User: What is the target, and what does the binding site look like?

Model: It is a DUF2188 domain-containing protein from Streptomyces, possibly just one domain of it. The site spans strands, helices and a loop, with both hydrophobic and charged side chains.

User: My binder is an antibody Fv, numbered sequentially along each chain.

Target: MRVNKYAVTLDNGDVIRTSGTRNEAHARQIIEQHIKDGTSAQSAGRPSADSTDERCAGRTIDSIQLVERGRWG

Starting design: VH: EVQLVQSGAEVKKPGSSVKVSCKASGGTFLLYRISWVRQAPGQGLEWMGGIKPIFGTINYAQKFQGRVTITADESTSTAYMELSSLRSEDTAVYYCARLYSSKFDSLSWGQGTLVTVSS VL: NFMLTQPHSVSESPGKTVTISCTRSSGSFDRDGVYWYQQRPGSAPTTVIYRNFFRPSGVPDRFSGSIDSSSNSASLTISGLKTEDEADYYCQSYDNSLGTAVFGGGTKLTVL

Predicted complex (target, then binder):
């Protein structure tokens, strides 16, 4: 099953790169879940384990762009 | 809820390599932060490295930099740890673990994989 | 990088309360968090406290965690001590600047 890399642009212009995602819808789903989880952790006062958690919390996705196509195995 | 199942025990010669697998079920694998932790006989826990597959982020403890390679395969929900140039002091139980979660739901440890390095 | 220091062993009687300390050499638990793991003999570790003071589902509320910023230390407290609590306990924290983690040396809890 092919997995790709995407550039996900947030509502503040910030760009987050993903890997291991099959298509744009999958990348959107996973990053939306990540944002939701980070927002919940921030509201509970839990510090982030990396800067991407902090960059994403409270954001929405503006756009997603394919950066690298994976190979068929 | 989240389960981590590791590959079986291995016996290795000095100078060889070992690759241990860690298959995850439950939850969303790409968002896991999977760590590898080892424990030599009678010793404490030692963090080796970790991966967050969605971002391709891989970090290694300084002690293992250059000898350990951590990878993940989303299609099989499996993380791998390969340790090269094995020595007798690398004899240990190797665990994969989810040591951090932004959710409350599940932090879990694999069952451990005994790697014995002997001449 | 930093070190986490734990007492080598602690002991206490059933029904009593024990506290296991974890002192961090640099940085802070406020920023990086502390995690606590229980390991019974012959078993894989299990998480009993995550992120300073949260308990995973299934961990009894007699397990609690705290931090003290002034001494840069963390504590695992077990009240109503039971013989089944006899285990090794490890603290762990992150170095968020490097993306790495560090374990304490572990504490053997004996329930007399």
């Amino acid at each position: 099953m092919r997995v790709n890399k995407y550039a996900v642009t947030l509502d503040n212009g910030d760009v987050i790169r993903t890997s291991g995602t099959r298509n744009e819808a999958h990348a959107r789903q996973i990053i939306e879940q990540h944002i939701k989880d980070g927002t919940s952790a921030q509201s509970a006062g839990r510090p982030s384990a990396d800067s991407t958690d902090e960059r994403c919390a409270g954001r929405t996705i503006d756009s997603i762009q394919l950066v690298e196509r994976g190979r068929w195995g | 809820e989240v389960q981590l199942v590791q590959s079986g025990a291995e016996v290795k010669k000095p100078g060889s390599s070992v690759k241990v697998s860690c298959k995850a079920s439950g939850g969303t694998f790409l968002l896991y932060r999977i760590s590898w932790v080892r424990q030599a006989p009678g010793q404490g826990l030692e963090w080796m490295g970790g991966i967050k597959p969605i971002f391709g982020t891989i970090n290694y403890a300084q002690k293992f930099q250059g000898r350990v390679t951590i990878t993940a395969d989303e299609s099989t929900s499996t993380a791998y740890m390969e340790l090269s140039s094995l020595r007798s002091e690398d004899t240990a139980v190797y665990y994969c673990a989810r040591l951090y979660s932004s959710k409350f739901d599940s932090l879990s440890w694999g069952q451990g994989t005994l790697v014995t390095v002997s001449s | 990088n930093f070190m986490l220091t734990q007492p080598h062993s602690v002991s206490e009687s059933p029904g009593k309360t024990v506290t296991i300390s974890c002192t961090r050499s640099s940085g802070s638990f406020d920023r990086d968090g502390v995690y606590w793991y229980q390991q019974r003999p012959g078993s894989a570790p299990t998480t009993v406290i995550y992120r300073n003071f949260f308990r995973p589902s299934g961990v009894p509320d007699r397990f609690s965690g705290s931090i003290d910023s002034s001494s840069n230390s963390a504590s695992l407290t077990i009240s109503g001590l039971k013989t089944e609590d006899e285990a090794d306990y490890y603290c762990q924290s992150y170095d968020n600047s490097l993306g790495t983690a560090v374990f304490g040396g572990g504490t053997k809890l004996t329930v007399l």

How do they meet?

Model: All structures and outcomes here are computed predictions and may not match real binding. CDR-H1 and CDR-H2 cover the target's strand around T18 and helix around I30. CDR-H3 reaches target D37, while VL faces the target loop around P47.

User: What verdict would you give VH G56->D / VL F54->Y?

Model: Favourable; predicted binding goes up, and this becomes the working design. In CDR-L2, the phenylalanine only grazes target A44, whereas tyrosine rests against target R46, which VL R51 stops packing against. In CDR-H2, VH positions 53 and 56 lose their backbone hydrogen bonds to target S19. These mixed changes don't clearly explain the gain.

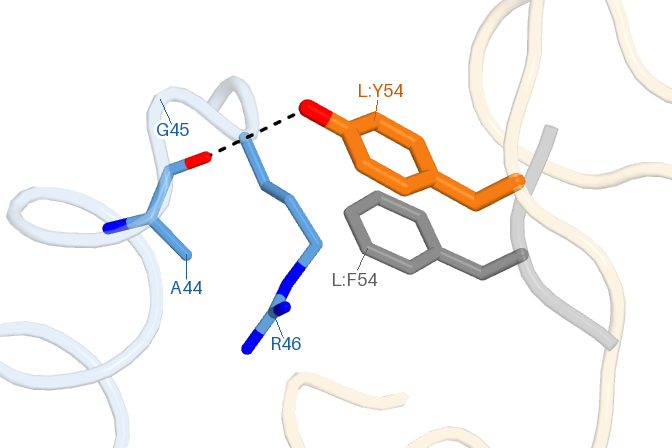
VL F54->Y near target A44, G45 and R46, with the old side chain gray, the new one orange and target residues blue. Each close-up shows one of several predicted models, with close polar atoms joined by dashes; only those that persist from model to model count as bonds in the text.

User: What's the binding outcome of VH L31->I / VH F55->L / VH F104->P?

Model: A large predicted reduction. In the working design, VH L31 lies against target I30, Q33 and H34, VH F55 against target I16, I31, H34 and T52, and VH F104 against target R46. The mutant cannot be placed reliably. Reshaping hydrophobic side chains may spoil their fit, but no single mutation can be blamed.

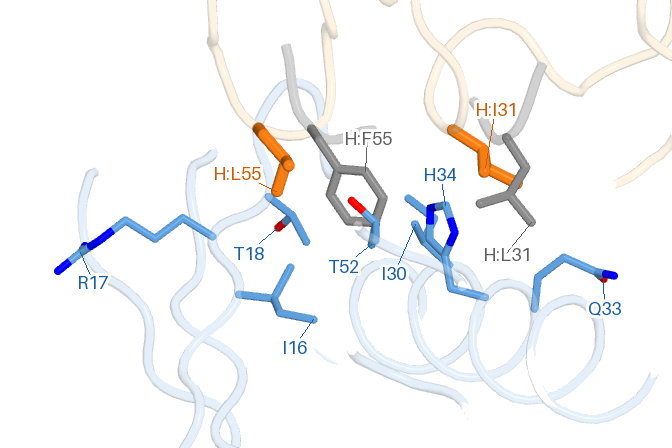
VH L31->I / VH F55->L with target I16, I30, H34 and T52.

User: I'm deciding whether to order VH R33->Y / VH K52->H / VH F104->E. Does it bind better or worse?

Model: Far worse, by prediction, with no dependable pose. VH R33 and VH K52 normally form salt bridges with target D50 and D53, respectively. Removing those positive charges while adding a glutamate in CDR-H3 probably suits this acidic stretch poorly.

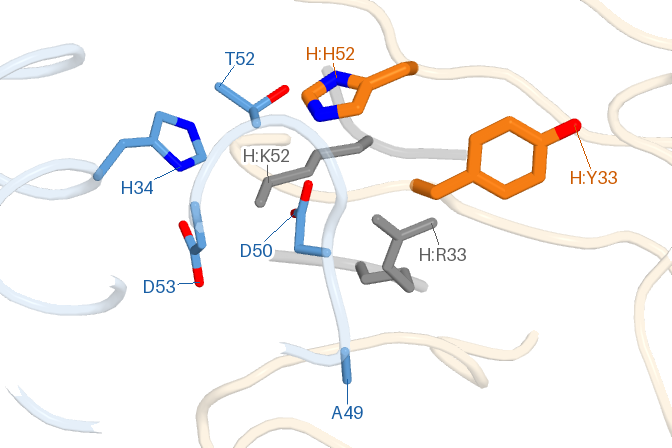
VH R33->Y / VH K52->H near target D50 and D53.

User: Imagine the working design with only VH L31->D / VL Y50->F changed. How would its affinity compare?

Model: Much lower affinity is expected, and the binding geometry is uncertain. Aspartate would put a charge where leucine covers target I30, a likely penalty. The framework residue VL Y50 only brushes target R46 beforehand, though its contribution isn't separated out.

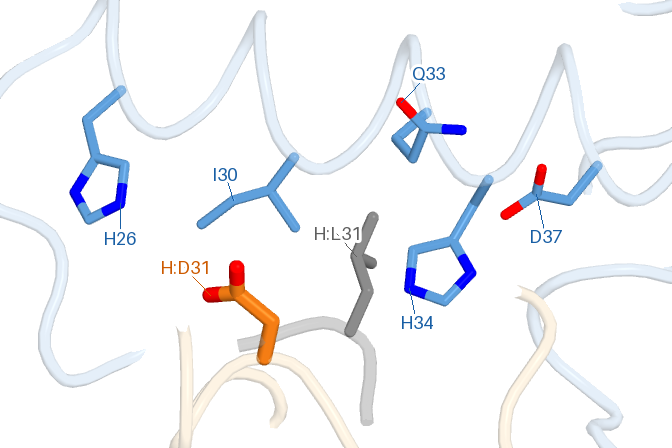
VH L31->D beside target I30, Q33 and H34.

User: Is binding preserved, improved or reduced following VH F104->P / VL Y54->F / VL N96->R?

Model: Improved in the prediction, so this becomes the working design. In CDR-L3, asparagine hardly reaches target A49, but the longer, positive arginine forms a salt bridge with target E54. VH P104 and the restored VL F54 both keep contact with target R46. Elsewhere, VH T28 gains a hydrogen bond to target Q33, and VL Y50 and VL Y94 settle against target R46 and A49, respectively. The salt bridge plausibly helps, but the mutations share the credit.

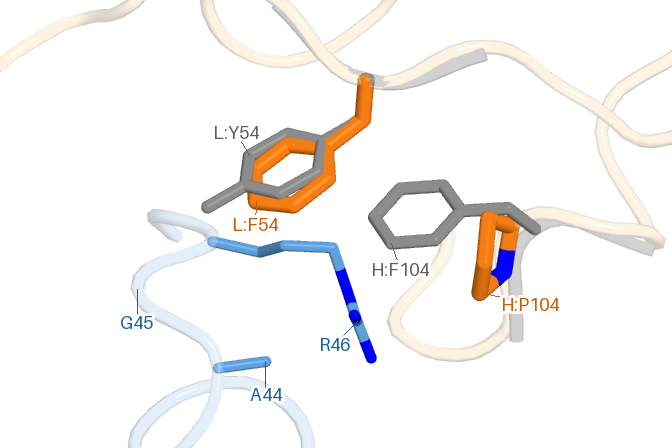
VH F104->P / VL Y54->F near target A44, G45 and R46.

User: What's your verdict on VH L31->W / VH Y100->L / VL R51->Q?

Model: Strongly unfavourable; predicted binding goes down, and no convincing pose emerges. Tryptophan may be too bulky against the target helix. Leucine cannot reproduce the side-chain hydrogen bond from VH Y100 to the backbone of target P47, and glutamine may disturb the packing of VL R51 against target R46 and P47.

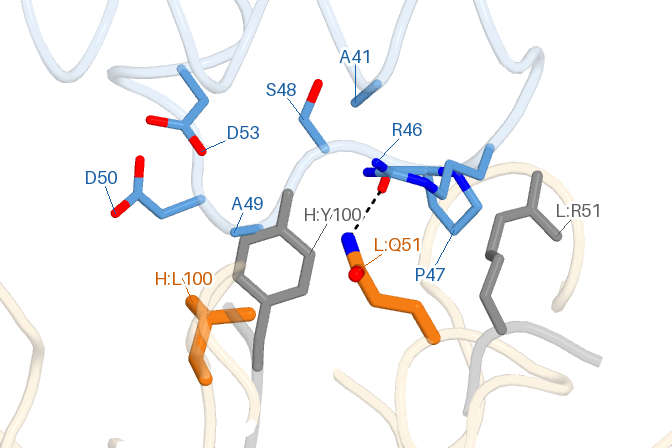
VH Y100->L / VL R51->Q with target R46, P47 and S48.

User: What happens to binding with VH L31->N / VH K103->T?

Model: A large computed reduction, without a trustworthy pose. Asparagine is close to leucine in size but polar, so it probably covers target I30 poorly. In CDR-H3, threonine lacks the charge that lets VH K103 form a salt bridge with target D37.

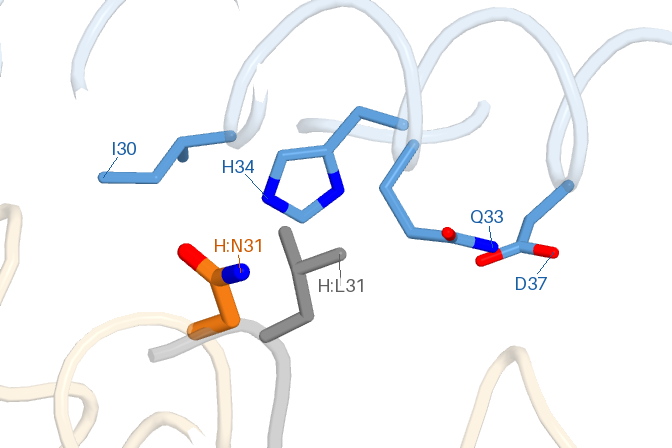
VH L31->N near target I30, Q33, H34 and D37.

User: Would VL R51->G be a better or worse binder to order?

Model: Better; predicted binding improves, and it becomes the working design. The CDR-L2 arginine lies against target R46 and P47, while glycine only skims P47. The hydrogen bond from VH T28 to target Q33 also disappears. Lost contacts don't explain a gain, but removing a positive charge beside target R46 may relieve repulsion.

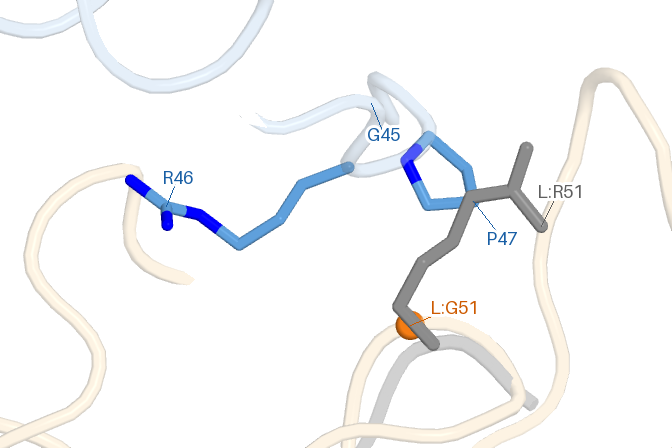
VL R51->G beside target G45, R46 and P47.

User: Suppose the working design carries VH F55->Q / VH K103->H / VL R96->I. How does affinity compare?

Model: Predicted affinity is much lower. Glutamine hydrogen-bonds to target T52 but gives up the ring's packing against target I16, T18, I31 and H34. Histidine stays against target D37 and adds hydrogen bonds to it and target Q33. Isoleucine trades the salt bridge with target E54 for contact with target A49 and S51. VH L30 also loses its packing and VH R33 its salt bridge. The new polar contacts apparently cannot make up for these losses.

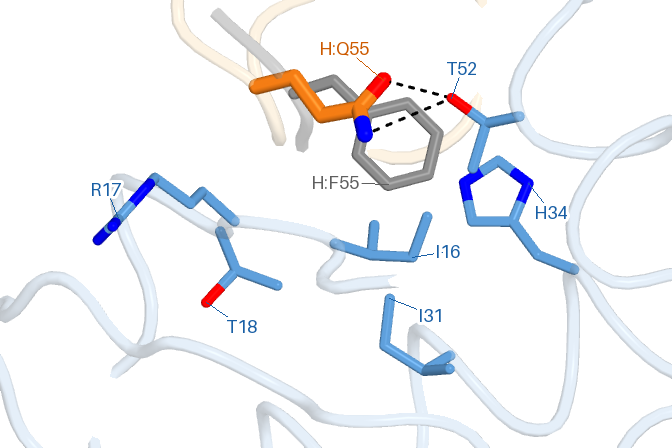
VH F55->Q among target I16, T18, I31, H34 and T52.

User: Does VH I54->T / VH F55->S / VL R31->G preserve, improve or reduce binding?

Model: It sharply reduces predicted binding and leaves the pose unresolved. VH I54 normally sits against target T18 and I30, forming a hydrophobic CDR-H2 tip with VH F55. Small polar replacements probably leave that surface poorly filled. Glycine in CDR-L1 also removes the arginine that pairs with target E54.

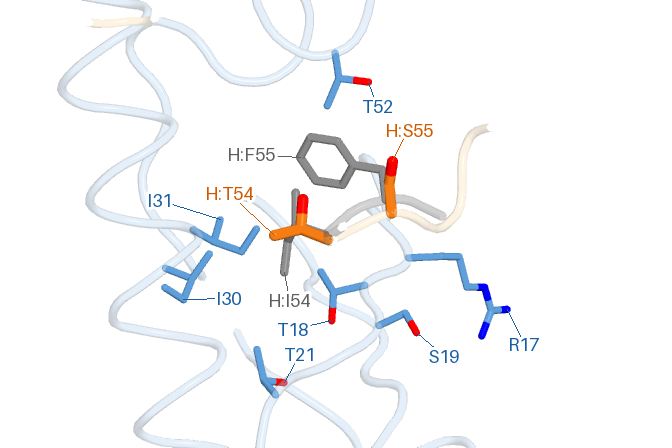
VH I54->T / VH F55->S laid onto the working design's pose, near target T18, S19, I30 and I31.

User: How would you judge VH L31->M?

Model: Strongly unfavourable; modelled binding falls, and the mutant has no reliable placement. Here the loss belongs to VH position 31 alone. Methionine is also hydrophobic, so the surface formed by target I30, Q33 and H34 seems to prefer leucine's particular branched shape.

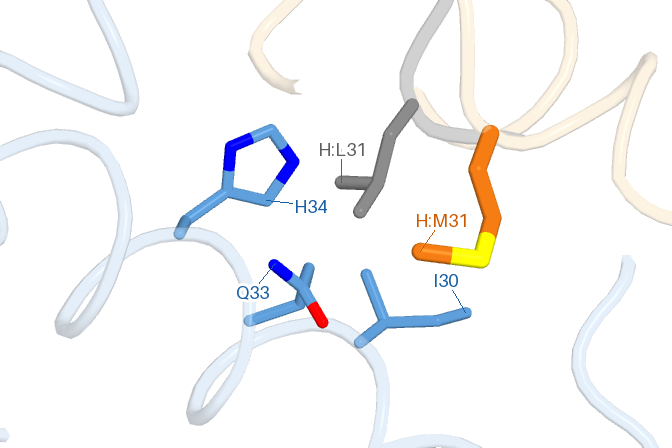
VH L31->M with target I30, Q33 and H34.

User: What's the outcome of VH L31->H / VL G33->I?

Model: A large reduction in expected binding, with an uncertain pose. Histidine brings a polar ring to the helix surface that leucine covers. VL G33 has only a glancing contact with target P47, and isoleucine might crowd that spot.

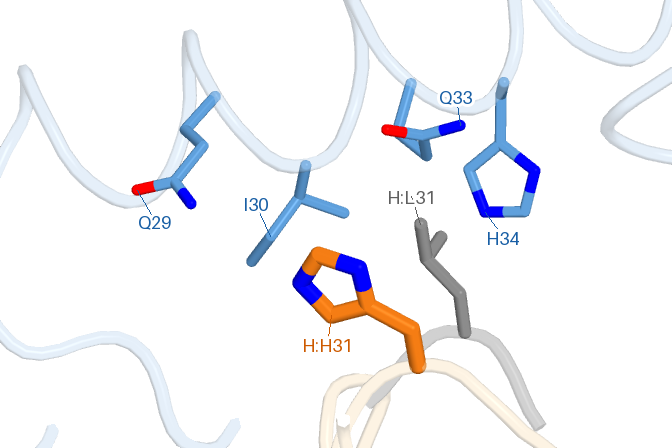
VH L31->H near target Q29, I30, Q33 and H34.

User: If I order VH K103->S, should I expect better or worse binding?

Model: Neither; it is predicted to be about the same, so the working design stays. Lysine rests against target D37, whereas serine makes no consistent contact. VL R96 gains packing against target S48, while VH P104 loses target R46 and VL F54 loses target G45. The lysine's contact appears dispensable.

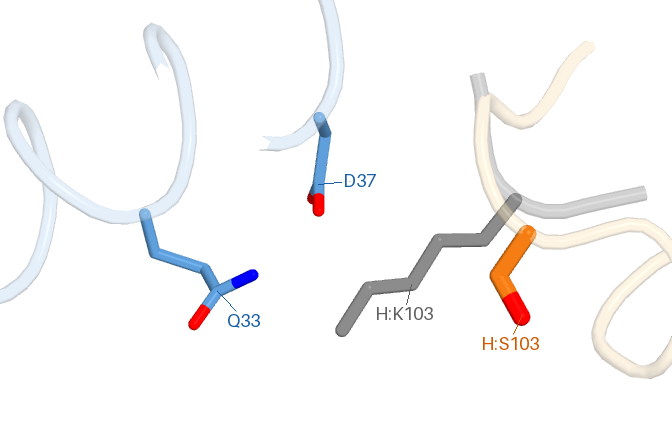
VH K103->S near target Q33 and D37.

User: Imagine only VH I54->V differs. How would affinity compare?

Model: Lower than the working design's, by prediction. Valine keeps both the packing against target T18 and I30 and the backbone hydrogen bond with target S19, so the contacts alone don't explain the drop. Being one carbon smaller, it may fill the space less snugly.

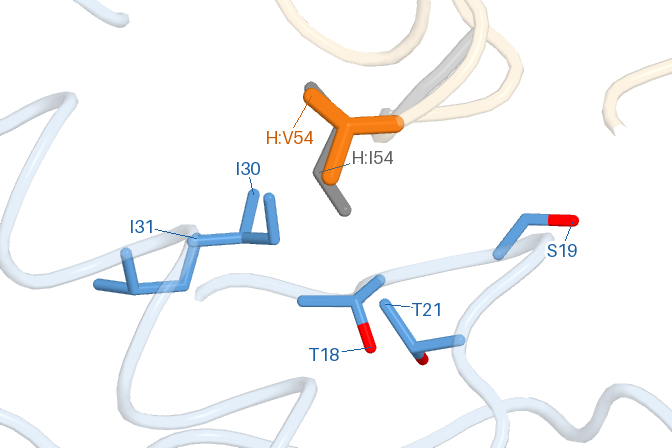
VH I54->V with target T18, S19 and I30.

User: Is binding preserved, improved or reduced with VH I54->S / VH Y100->L / VL G33->Q?

Model: Greatly reduced in the prediction. Serine keeps the backbone bond with target S19 but loses the packing against target T18 and I30. Leucine retains target A49 but loses target S48 and tyrosine's hydrogen bond to target D53. Glutamine gains packing against target P47 and a hydrogen bond to the backbone of target S48. The pose shifts, adding CDR-H1 contacts with target H34 and D37 but breaking the salt bridges to target D50 and D53, probably a poor exchange.

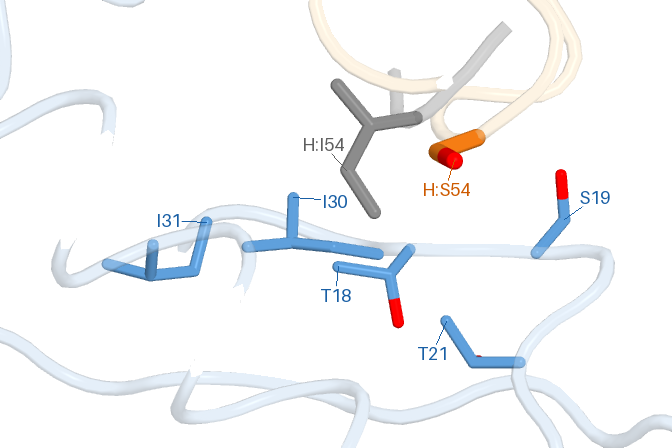
VH I54->S with target T18, S19 and I30.

User: Which design ranks best overall?

Model: The one carrying VH G56->D / VH F104->P / VL R51->G / VL N96->R. It is predicted to bind far better than the start, with a confidently modelled interface.

Final design: VH: EVQLVQSGAEVKKPGSSVKVSCKASGGTFLLYRISWVRQAPGQGLEWMGGIKPIFDTINYAQKFQGRVTITADESTSTAYMELSSLRSEDTAVYYCARLYSSKPDSLSWGQGTLVTVSS VL: NFMLTQPHSVSESPGKTVTISCTRSSGSFDRDGVYWYQQRPGSAPTTVIYGNFFRPSGVPDRFSGSIDSSSNSASLTISGLKTEDEADYYCQSYDRSLGTAVFGGGTKLTVL

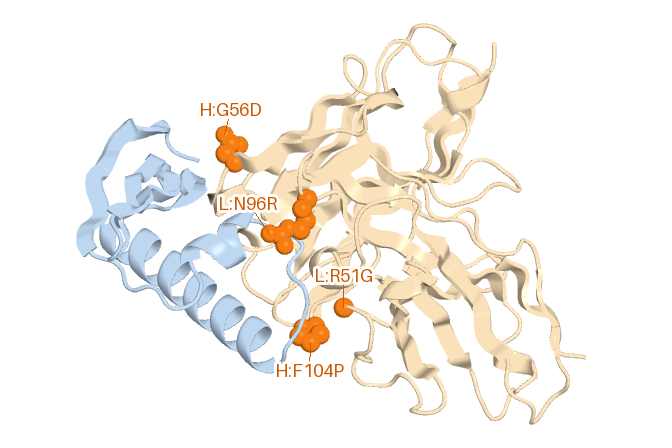
The whole final complex, with the target pale blue, the binder pale orange and side chains that differ from the start as orange spheres.

User: What does this target want from a binder?

Model: The predictions favour closely fitted hydrophobic side chains over its strand and helix: leucine at VH 31, isoleucine at VH 54 and phenylalanine at VH 55. Single mutations support the first two, while the third rests on contacts and combined mutants.

Around that core, they favour positive charges facing acids: VH R33 with target D50, VH K52 with target D53, and VL R31 and VL R96 with target E54. Tyrosine at VH 100 adds loop packing and a hydrogen bond, though none of these positions is varied alone. Near target R46, glycine is preferred to arginine at VL 51 and proline is accommodated at VH 104. VH 103 tolerates serine.

The changes to avoid, on these predictions, are removing those salt bridges, making the core polar, or reshaping it even conservatively.